User: A methionine sits among leucines, a valine and glutamates on a helix of my target, a putative transcriptional regulator from Bacillus. How does my nanobody meet that surface?

Target: MKNIFKELFQSNRISQTEQYGVVIITENPEKDSVLYQEELRAMMRYHHVVKYHEISAEEIRNIAPHLPLDKLPAFALIREGIYRSESLKSRLEDTIVCSAKTGEIIVMIELLGQQK

Starting nanobody: QVQLVESGGGLVQAGDSLRLSCAASGRTSSIKLVAWFRQAPGKEREFVAAIVWSSGTTYYADSVRGRFTISKDNAKNTVNLRMNSLKSEDTAIYYCAALVRRRRGTPLKPDYYDYWGQGTQVTVSS

Folding the sequences together gives this model.
């Protein structure tokens, strides 16, 4: 009985509450904002993408060296989660996809918006 | 479970067009993404194109963008790959793959996909 309730709650919460963020990686976030405005706008059109973060490639190499940064600007899709107060570093450990190709990010955003 | 069957491969000359089809059967309502991959002799399978089943959103590898078109025929549960301006470097076995269960990773990698077809050979002579 407890397992049945747990499964129902997990399925409903994940389907109803999953939220995502986009981490934008450039050499100099203060100066590079003009390089990705159209791409960011396209990604933020989706209701389940709720926020974005801007970060330098130098800091990413320090806190999330596993991410591929072949070309910049690059975009990393992460989970935001209603119940998570974790640092960006912690959320980047579970990066869903990281790419400079916005089409790859958008396909993944659309897949994440579908029910399991 | 889902079954995928590719068809339409063959021998053509450089500059020709060819149309591949991927017929899906079984629990096709569970399909989330369909992609084409190709594998040249001695190489890894490489991503070619993908289409999101529900929305029709497409994505292409840089090497085929502008020449290849992926589309879905909703009435027949088929996904097509129209290949224009074929080059000898397009010679490969072409595979259709379907994602049913959402998972970690990238749709650009073969291990992202749950079901695969048998492949169809495309040979482009110069």
């Amino acid at each position: 009985m407890k397992n049945i309730f747990k499964e129902l709650f997990q399925s409903n919460r994940i389907s109803q509450t999953e939220q995502y963020g986009v981490v934008i990686i450039t050499e100099n976030p203060e100066k590079d904002s003009v390089l990705y405005q159209e791409e960011l706008r396209a990604m933020m059109r989706y209701h389940h993408v709720v926020k974005y973060h801007e970060i330098s490639a130098e800091e990413i190499r320090n806190i999330a060296p596993h991410l591929p940064l072949d070309k910049l600007p690059a975009f990393a899709l992460i989970r935001e989660g209603i119940y998570r107060s974790e640092s960006l570093k912690s959320r980047l450990e579970d990066t869903i996809v990281c790419s400079a190709k916005t089409g790859e990010i958008i396909v993944m955003i659309e897949l994440l918006g579908q029910q399991k | 479970q889902v079954q995928l069957v590719e068809s339409g491969g063959g021998l053509v000359q450089a500059g020709d067009s060819l149309r591949l089809s991927c017929a899906a059967s079984g629990r096709t309502s569970s399909i989330k993404l369909v992609a084409w991959f190709r594998q040249a002799p001695g190489k890894e399978r490489e991503f070619v194109a993908a289409i999101v089943w529900s929305s029709g959103t497409t994505y292409y590898a840089d090497s085929v963008r502008g020449r290849f078109t992926i589309s879905k025929d909703n009435a027949k549960n088929t996904v097509n790959l129209r290949m224009n301006s074929l080059k000898s470097e397009d010679t490969a076995i072409y595979y259709c793959a379907a994602l049913v269960r959402r998972r970690r990773g990238t749709p650009l990698k073969p291990d992202y996909y749950d079901y695969w077809g048998q492949g169809t050979q495309v040979t482009v002579s110069s």

Advisor: Every structure and binding verdict here comes from computation, with no measurement behind it. Numbering is sequential along each chain, not by an antibody scheme. The nanobody's CDR3 touches that methionine, target Met108, while CDR1 and CDR2 reach the neighbouring Val107, Glu110 and Leu111. Each mutant builds on the incumbent, the best design so far.

User: Is P107F/Y112F neutral for binding?

Advisor: No, it is predicted to be highly beneficial and becomes the incumbent. In CDR3, Pro107 rests only against target Met108, whereas Phe107 also covers Glu104 and Val107. Binder Tyr112 merely grazes target Met108 and Leu111, but Phe112, lacking the hydroxyl, settles against both. Burying more nonpolar surface probably explains the gain, though the two substitutions share the credit.

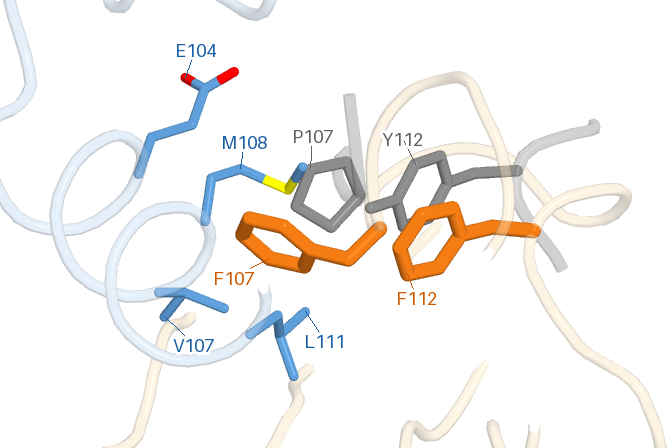
P107F/Y112F beside target Glu104, Val107, Met108 and Leu111, with old side chains gray, new ones orange and target residues blue. Only one of the repeated predictions is pictured each time, with dashes for its possible hydrogen bonds; the text counts only contacts that most of the models share.

User: Is it correct that L33R/S55A/Y59N/L99P outperforms the incumbent?

Advisor: No, it is predicted to underperform badly, with no reliable pose. In the incumbent, binder Leu33 and Leu99 lean on target Leu111, Ser55 hydrogen-bonds to Glu110, and Tyr59 covers Gly103 and Glu104. A charge beside a leucine, a missing hydroxyl, a lost ring or a proline-constrained CDR3 could each contribute.

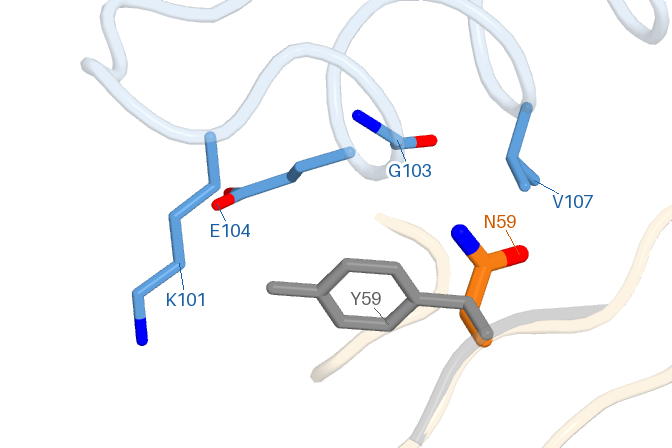
Y59N laid onto the earlier pose, near target Lys101, Gly103, Glu104 and Val107.

User: Should L99F/F107V bind worse?

Advisor: Yes, far worse, by prediction. Binder Phe99 keeps the leucine's contact with target Leu111, but the short valine at 107 only brushes Glu104, Val107 and Met108. Thinner coverage of the helix is a plausible cause.

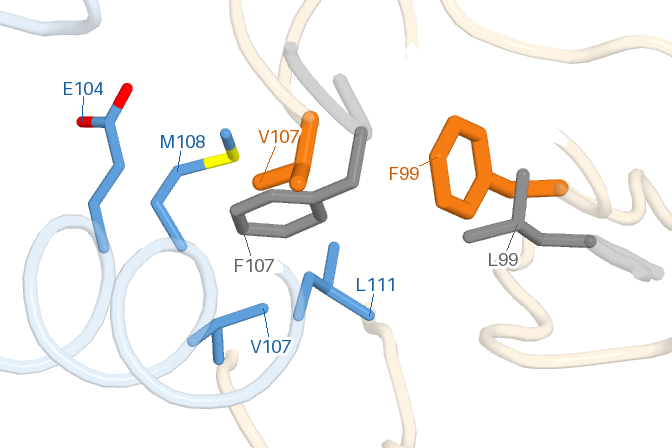
F107V and L99F with target Glu104, Val107, Met108 and Leu111.

User: Would you expect L99G/F107I to destabilise the complex?

Advisor: No, its predicted stability is about the same, so the incumbent stays. Binder Gly99 gives up target Leu111, and Ile107 holds Val107 and Met108 but loses Glu104. Meanwhile, binder Arg104 meets target Ile96, and Gly105 forms a backbone-to-backbone hydrogen bond with that strand residue, perhaps offsetting the losses.

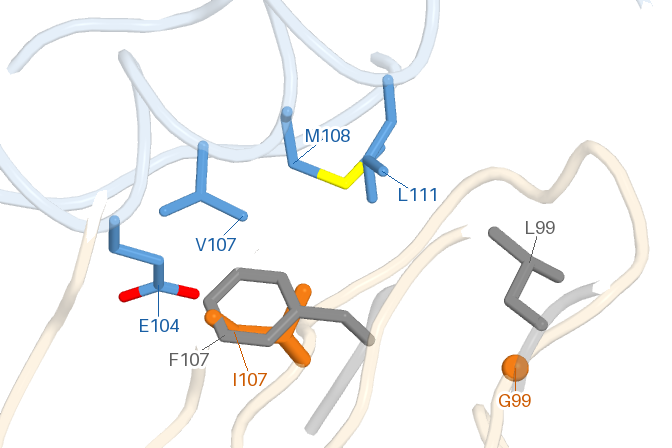
F107I and L99G with target Glu104, Val107, Met108 and Leu111.

User: Would ordering S55I/Y59R/G105Q/L108I give me a better binder?

Advisor: No, the prediction is a much worse one, without a trustworthy pose. Isoleucine cannot supply Ser55's hydrogen bond to target Glu110, and Arg59 would bring a positive charge near target Lys101. In CDR3, Gly105 loses its flexibility and Leu108, which touches target Glu104, changes shape. The blame cannot be divided.

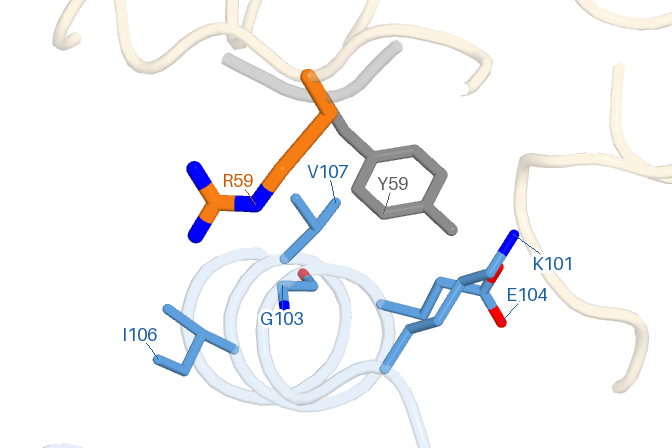
Y59R with target Lys101, Gly103, Glu104 and Val107.

User: If the binder carried S54H/Y59K/R102K/F107M, would binding get stronger?

Advisor: No, it is computed to weaken greatly. Binder His54 loses the serine's hydrogen bond to target Gln114, and Lys59 trades contact with Gly103 and Glu104 for likely repulsion from Lys101. Binder Lys102 keeps the arginine's salt bridge to target Glu18 and hydrogen bond to Tyr20, but leaves Leu112 and approaches the like-charged Arg79. Binder Met107 also misses target Met108.

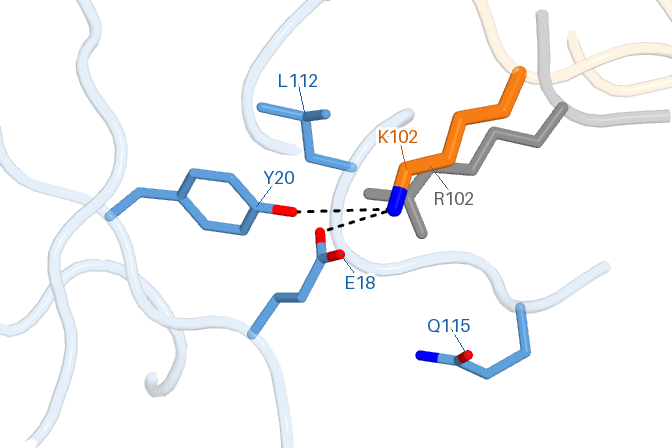
R102K with target Glu18, Tyr20, Leu112 and Gln115.

User: Is V34M/L99N/V100T/F107G a neutral change?

Advisor: No, it is predicted to be severely detrimental, and no dependable pose emerges. Binder Val34 and Val100 have no lasting target contacts to lose. However, Asn99 replaces a leucine touching target Leu111 with a polar group, and Gly107 removes the whole ring covering Met108, probably leaving too little hydrophobic contact.

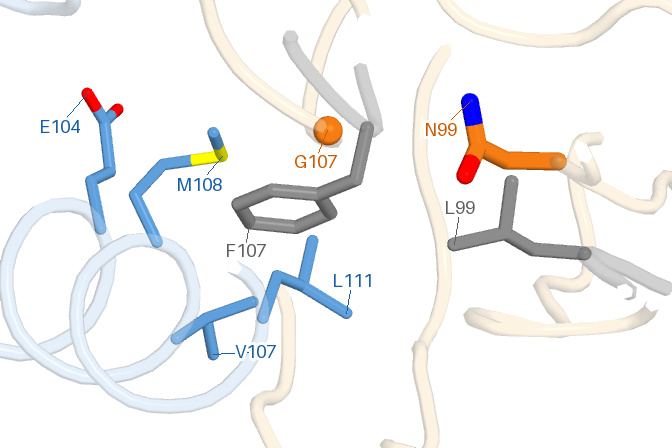
F107G and L99N with target Glu104, Val107, Met108 and Leu111.

User: Am I right that S54D/T57I/F107L/L108Y beats the incumbent?

Advisor: No, its predicted binding falls far short, and its placement is uncertain. In CDR2, Ile57 cannot make threonine's hydrogen bond to target Glu110, while Asp54 puts a negative charge near that glutamate, replacing the serine bonded to Gln114. Two CDR3 side chains touching target Glu104 also change size, so several causes are possible.

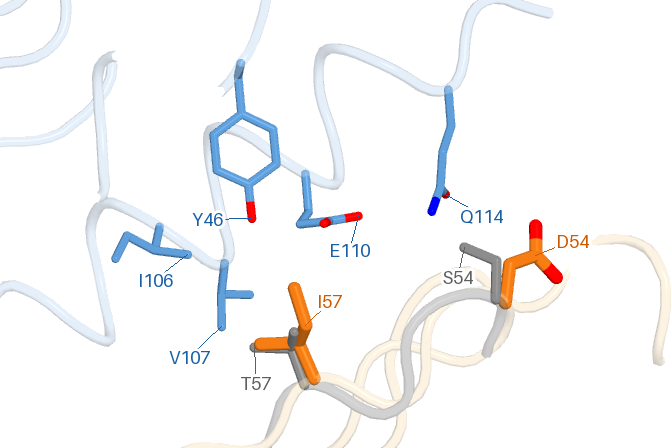
T57I and S54D with target Val107, Glu110 and Gln114.

User: Should I expect worse binding from T57S/Y59L/R104N/L108F?

Advisor: Yes, the modelled binding is much worse, although many contacts survive. Binder Ser57 still hydrogen-bonds to target Glu110 but loses threonine's snug fit against it. Leu59 and Phe108 keep their predecessors' partners around target Glu104. Binder Asn104 drops an unfavourable approach to target Arg79, while framework Arg65 nears the like-charged target Lys101. These shifts hardly explain so large a fall.

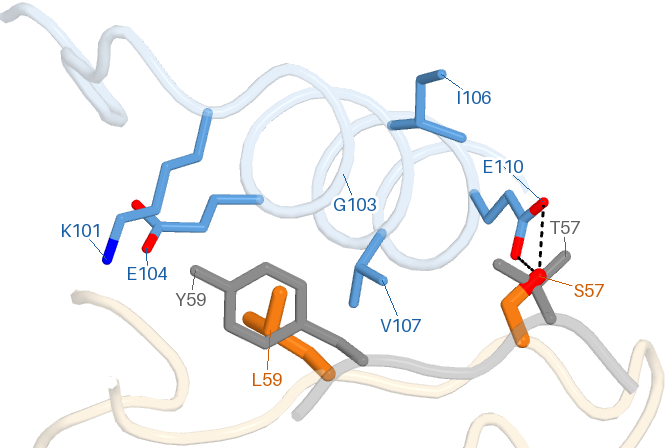
Y59L and T57S with target Gly103, Glu104 and Glu110.

User: Would K32L/V100T/T106S/Y113F destabilise the complex?

Advisor: No, it is predicted to stabilise it and becomes the incumbent. Binder Ser106 hydrogen-bonds to target Glu104, which the threonine only skims. In CDR1, Leu32 keeps the lysine's contact with target Gln114 without the charge. Binder Thr100 and Phe113, like their predecessors, make no consistent contact.

Elsewhere, binder Tyr59 gains target Lys101, Arg102 gains Leu111 and Arg104 gains Ile96. Binder Asp62 loses its salt bridge to Lys101, Leu99 leaves Leu111, and Arg102 releases Tyr20. The serine's hydrogen bond may help, but its effect is not isolated.

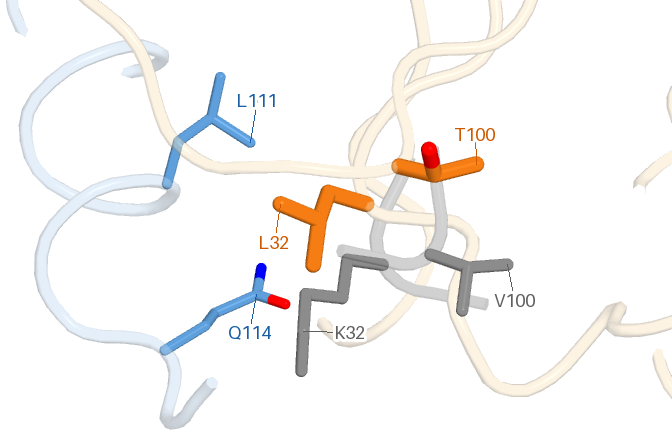
K32L and V100T with target Leu111 and Gln114.

User: Would I get a better binder by ordering V52I/L108Y?

Advisor: No, a worse one is predicted. Both larger side chains reach further: binder Ile52 adds target Glu110 to Val107 and Leu111, and Tyr108 adds Lys101 to Glu104. Yet binder Leu32 loses target Gln114, Tyr59 loses Lys101 and Arg102 loses Leu111. The extra bulk may nudge these contacts apart.

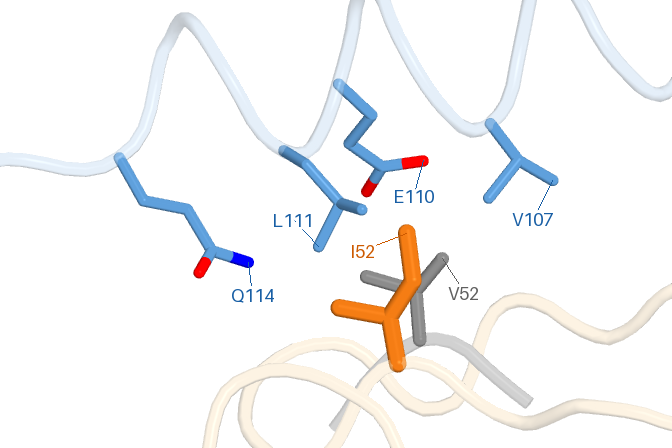
V52I with target Val107, Glu110, Leu111 and Gln114.

User: Would S55F/Y59R/G105K/F107W strengthen binding?

Advisor: No, predicted binding weakens sharply, and the nanobody docks differently. Binder Phe55 abandons the hydrogen bond to target Glu110 for a patch around Ile96. Arg59 moves from target Lys101 and Gly103 to Met108, Leu111 and Gln115. Binder Lys105 loses glycine's backbone bond with Ile96, and Trp107 leaves the Met108 patch for Gln114. The bulkier residues may not fit the original arrangement.

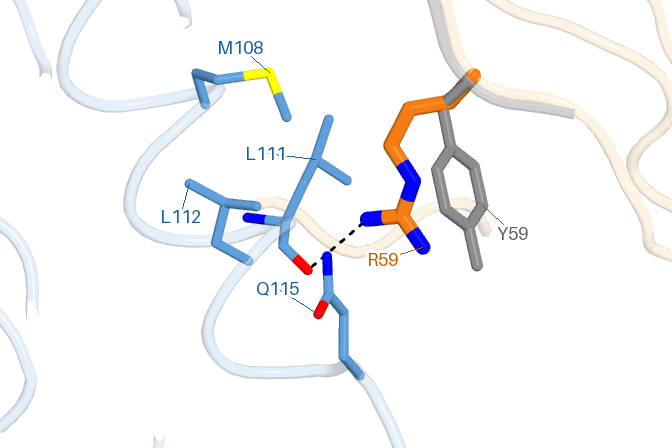
Y59R with the old binder laid onto the new pose, near target Met108, Leu111, Leu112 and Gln115.

User: Does L32Y/L33A/R103F/F112M leave binding unchanged?

Advisor: No, it is computed to be very harmful, with no convincing pose. Binder Ala33 shortens a leucine that touches target Leu111, and Met112 replaces the ring over Met108 and Leu111, so hydrophobic coverage may suffer. Binder Tyr32 adds bulk beside target Gln114, while Phe103 replaces an arginine with only glancing contacts.

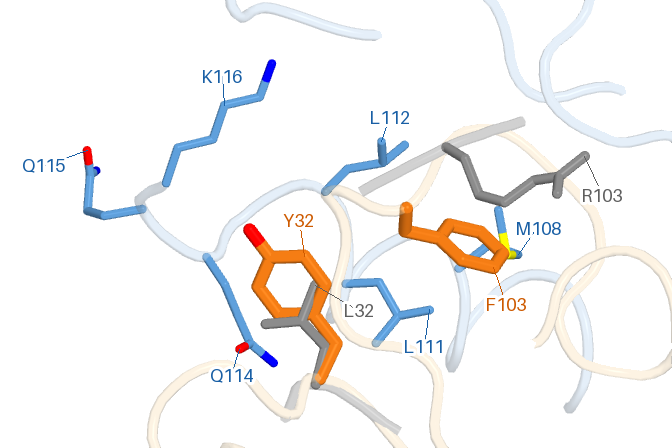
R103F and L32Y laid onto the earlier pose, near target Met108, Leu111 and Gln114.

User: Is it fair to say L32Y/Y59M/R104E/F112L outperforms the incumbent?

Advisor: No, it is predicted to trail far behind, without a credible pose. Binder Arg104 forms a salt bridge with target Asp94, which a glutamate would be expected to repel. The binder also loses the rings of Tyr59 and Phe112, which cover the helix, and again enlarges Leu32. Any of these could matter.

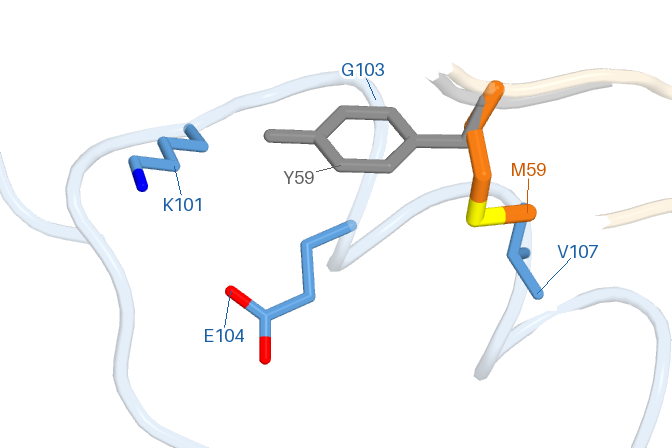
Y59M laid onto the earlier pose, near target Lys101, Gly103, Glu104 and Val107.

User: Should Y59Q/R103H/R104I/F107N bind worse?

Advisor: Yes, far worse in the prediction, and the pose is unresolved. Polar amides replace the binder's rings over target Gly103 and Met108, probably a poor match for those surfaces. Binder Ile104 cannot form the salt bridge to target Asp94, and His103 alters a marginal contact with Ile96 and Met108.

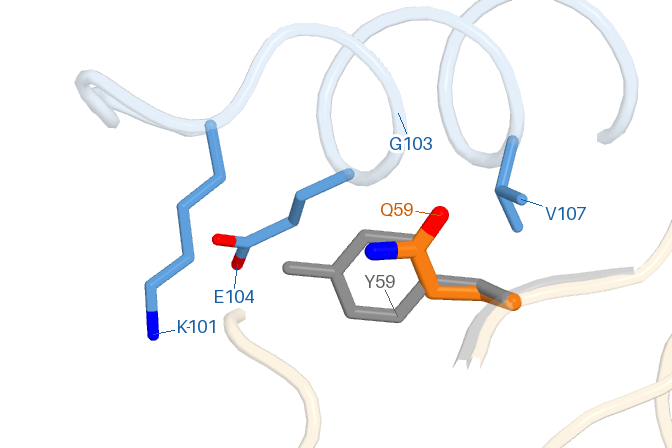
Y59Q laid onto the earlier pose, near target Lys101, Gly103, Glu104 and Val107.

User: Which design is best overall?

Advisor: The one carrying K32L/V100T/T106S/P107F/Y112F/Y113F. It is predicted to bind far better than the start, with a confidently modelled interface.

Final nanobody: QVQLVESGGGLVQAGDSLRLSCAASGRTSSILLVAWFRQAPGKEREFVAAIVWSSGTTYYADSVRGRFTISKDNAKNTVNLRMNSLKSEDTAIYYCAALTRRRRGSFLKPDFFDYWGQGTQVTVSS

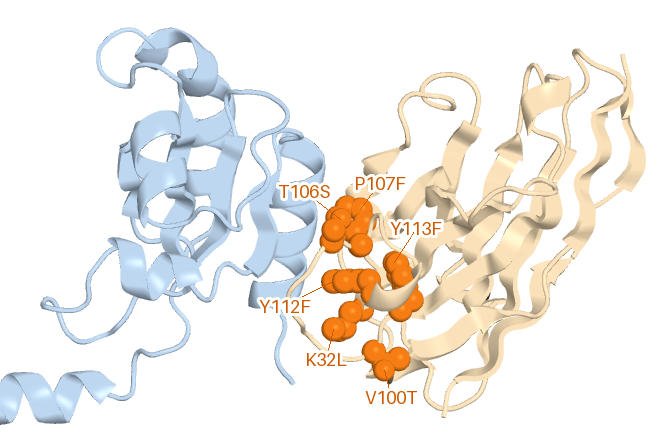
The whole final complex, with the target pale blue, the binder pale orange and side chains that differ from the start as orange spheres.

User: What does this target want from a binder?

Advisor: The predictions favour hydrophobic coverage of target Val107, Met108 and Leu111, supplied by binder Phe107 and Phe112 with Leu33 and Val52. Isoleucine at 107 is tolerated alongside Gly99. Binder Tyr59 covers target Lys101 and Gly103, and every mutant replacing it fares far worse, though always with other substitutions.

Around this core, they favour small hydroxyl side chains: binder Ser54 for target Gln114, Ser55 and Thr57 for Glu110, and Ser106 for Glu104. In CDR3, Arg102 reaches target Leu111 and Leu112, Arg104 pairs with Asp94, and Gly105 bonds to the Ile96 backbone.

They argue against tiny or polar residues at binder position 107, positive charge at 59, losing the CDR2 hydroxyls, and enlarging Val52 and Leu108 together. Because every mutant combines substitutions, these preferences remain inferences.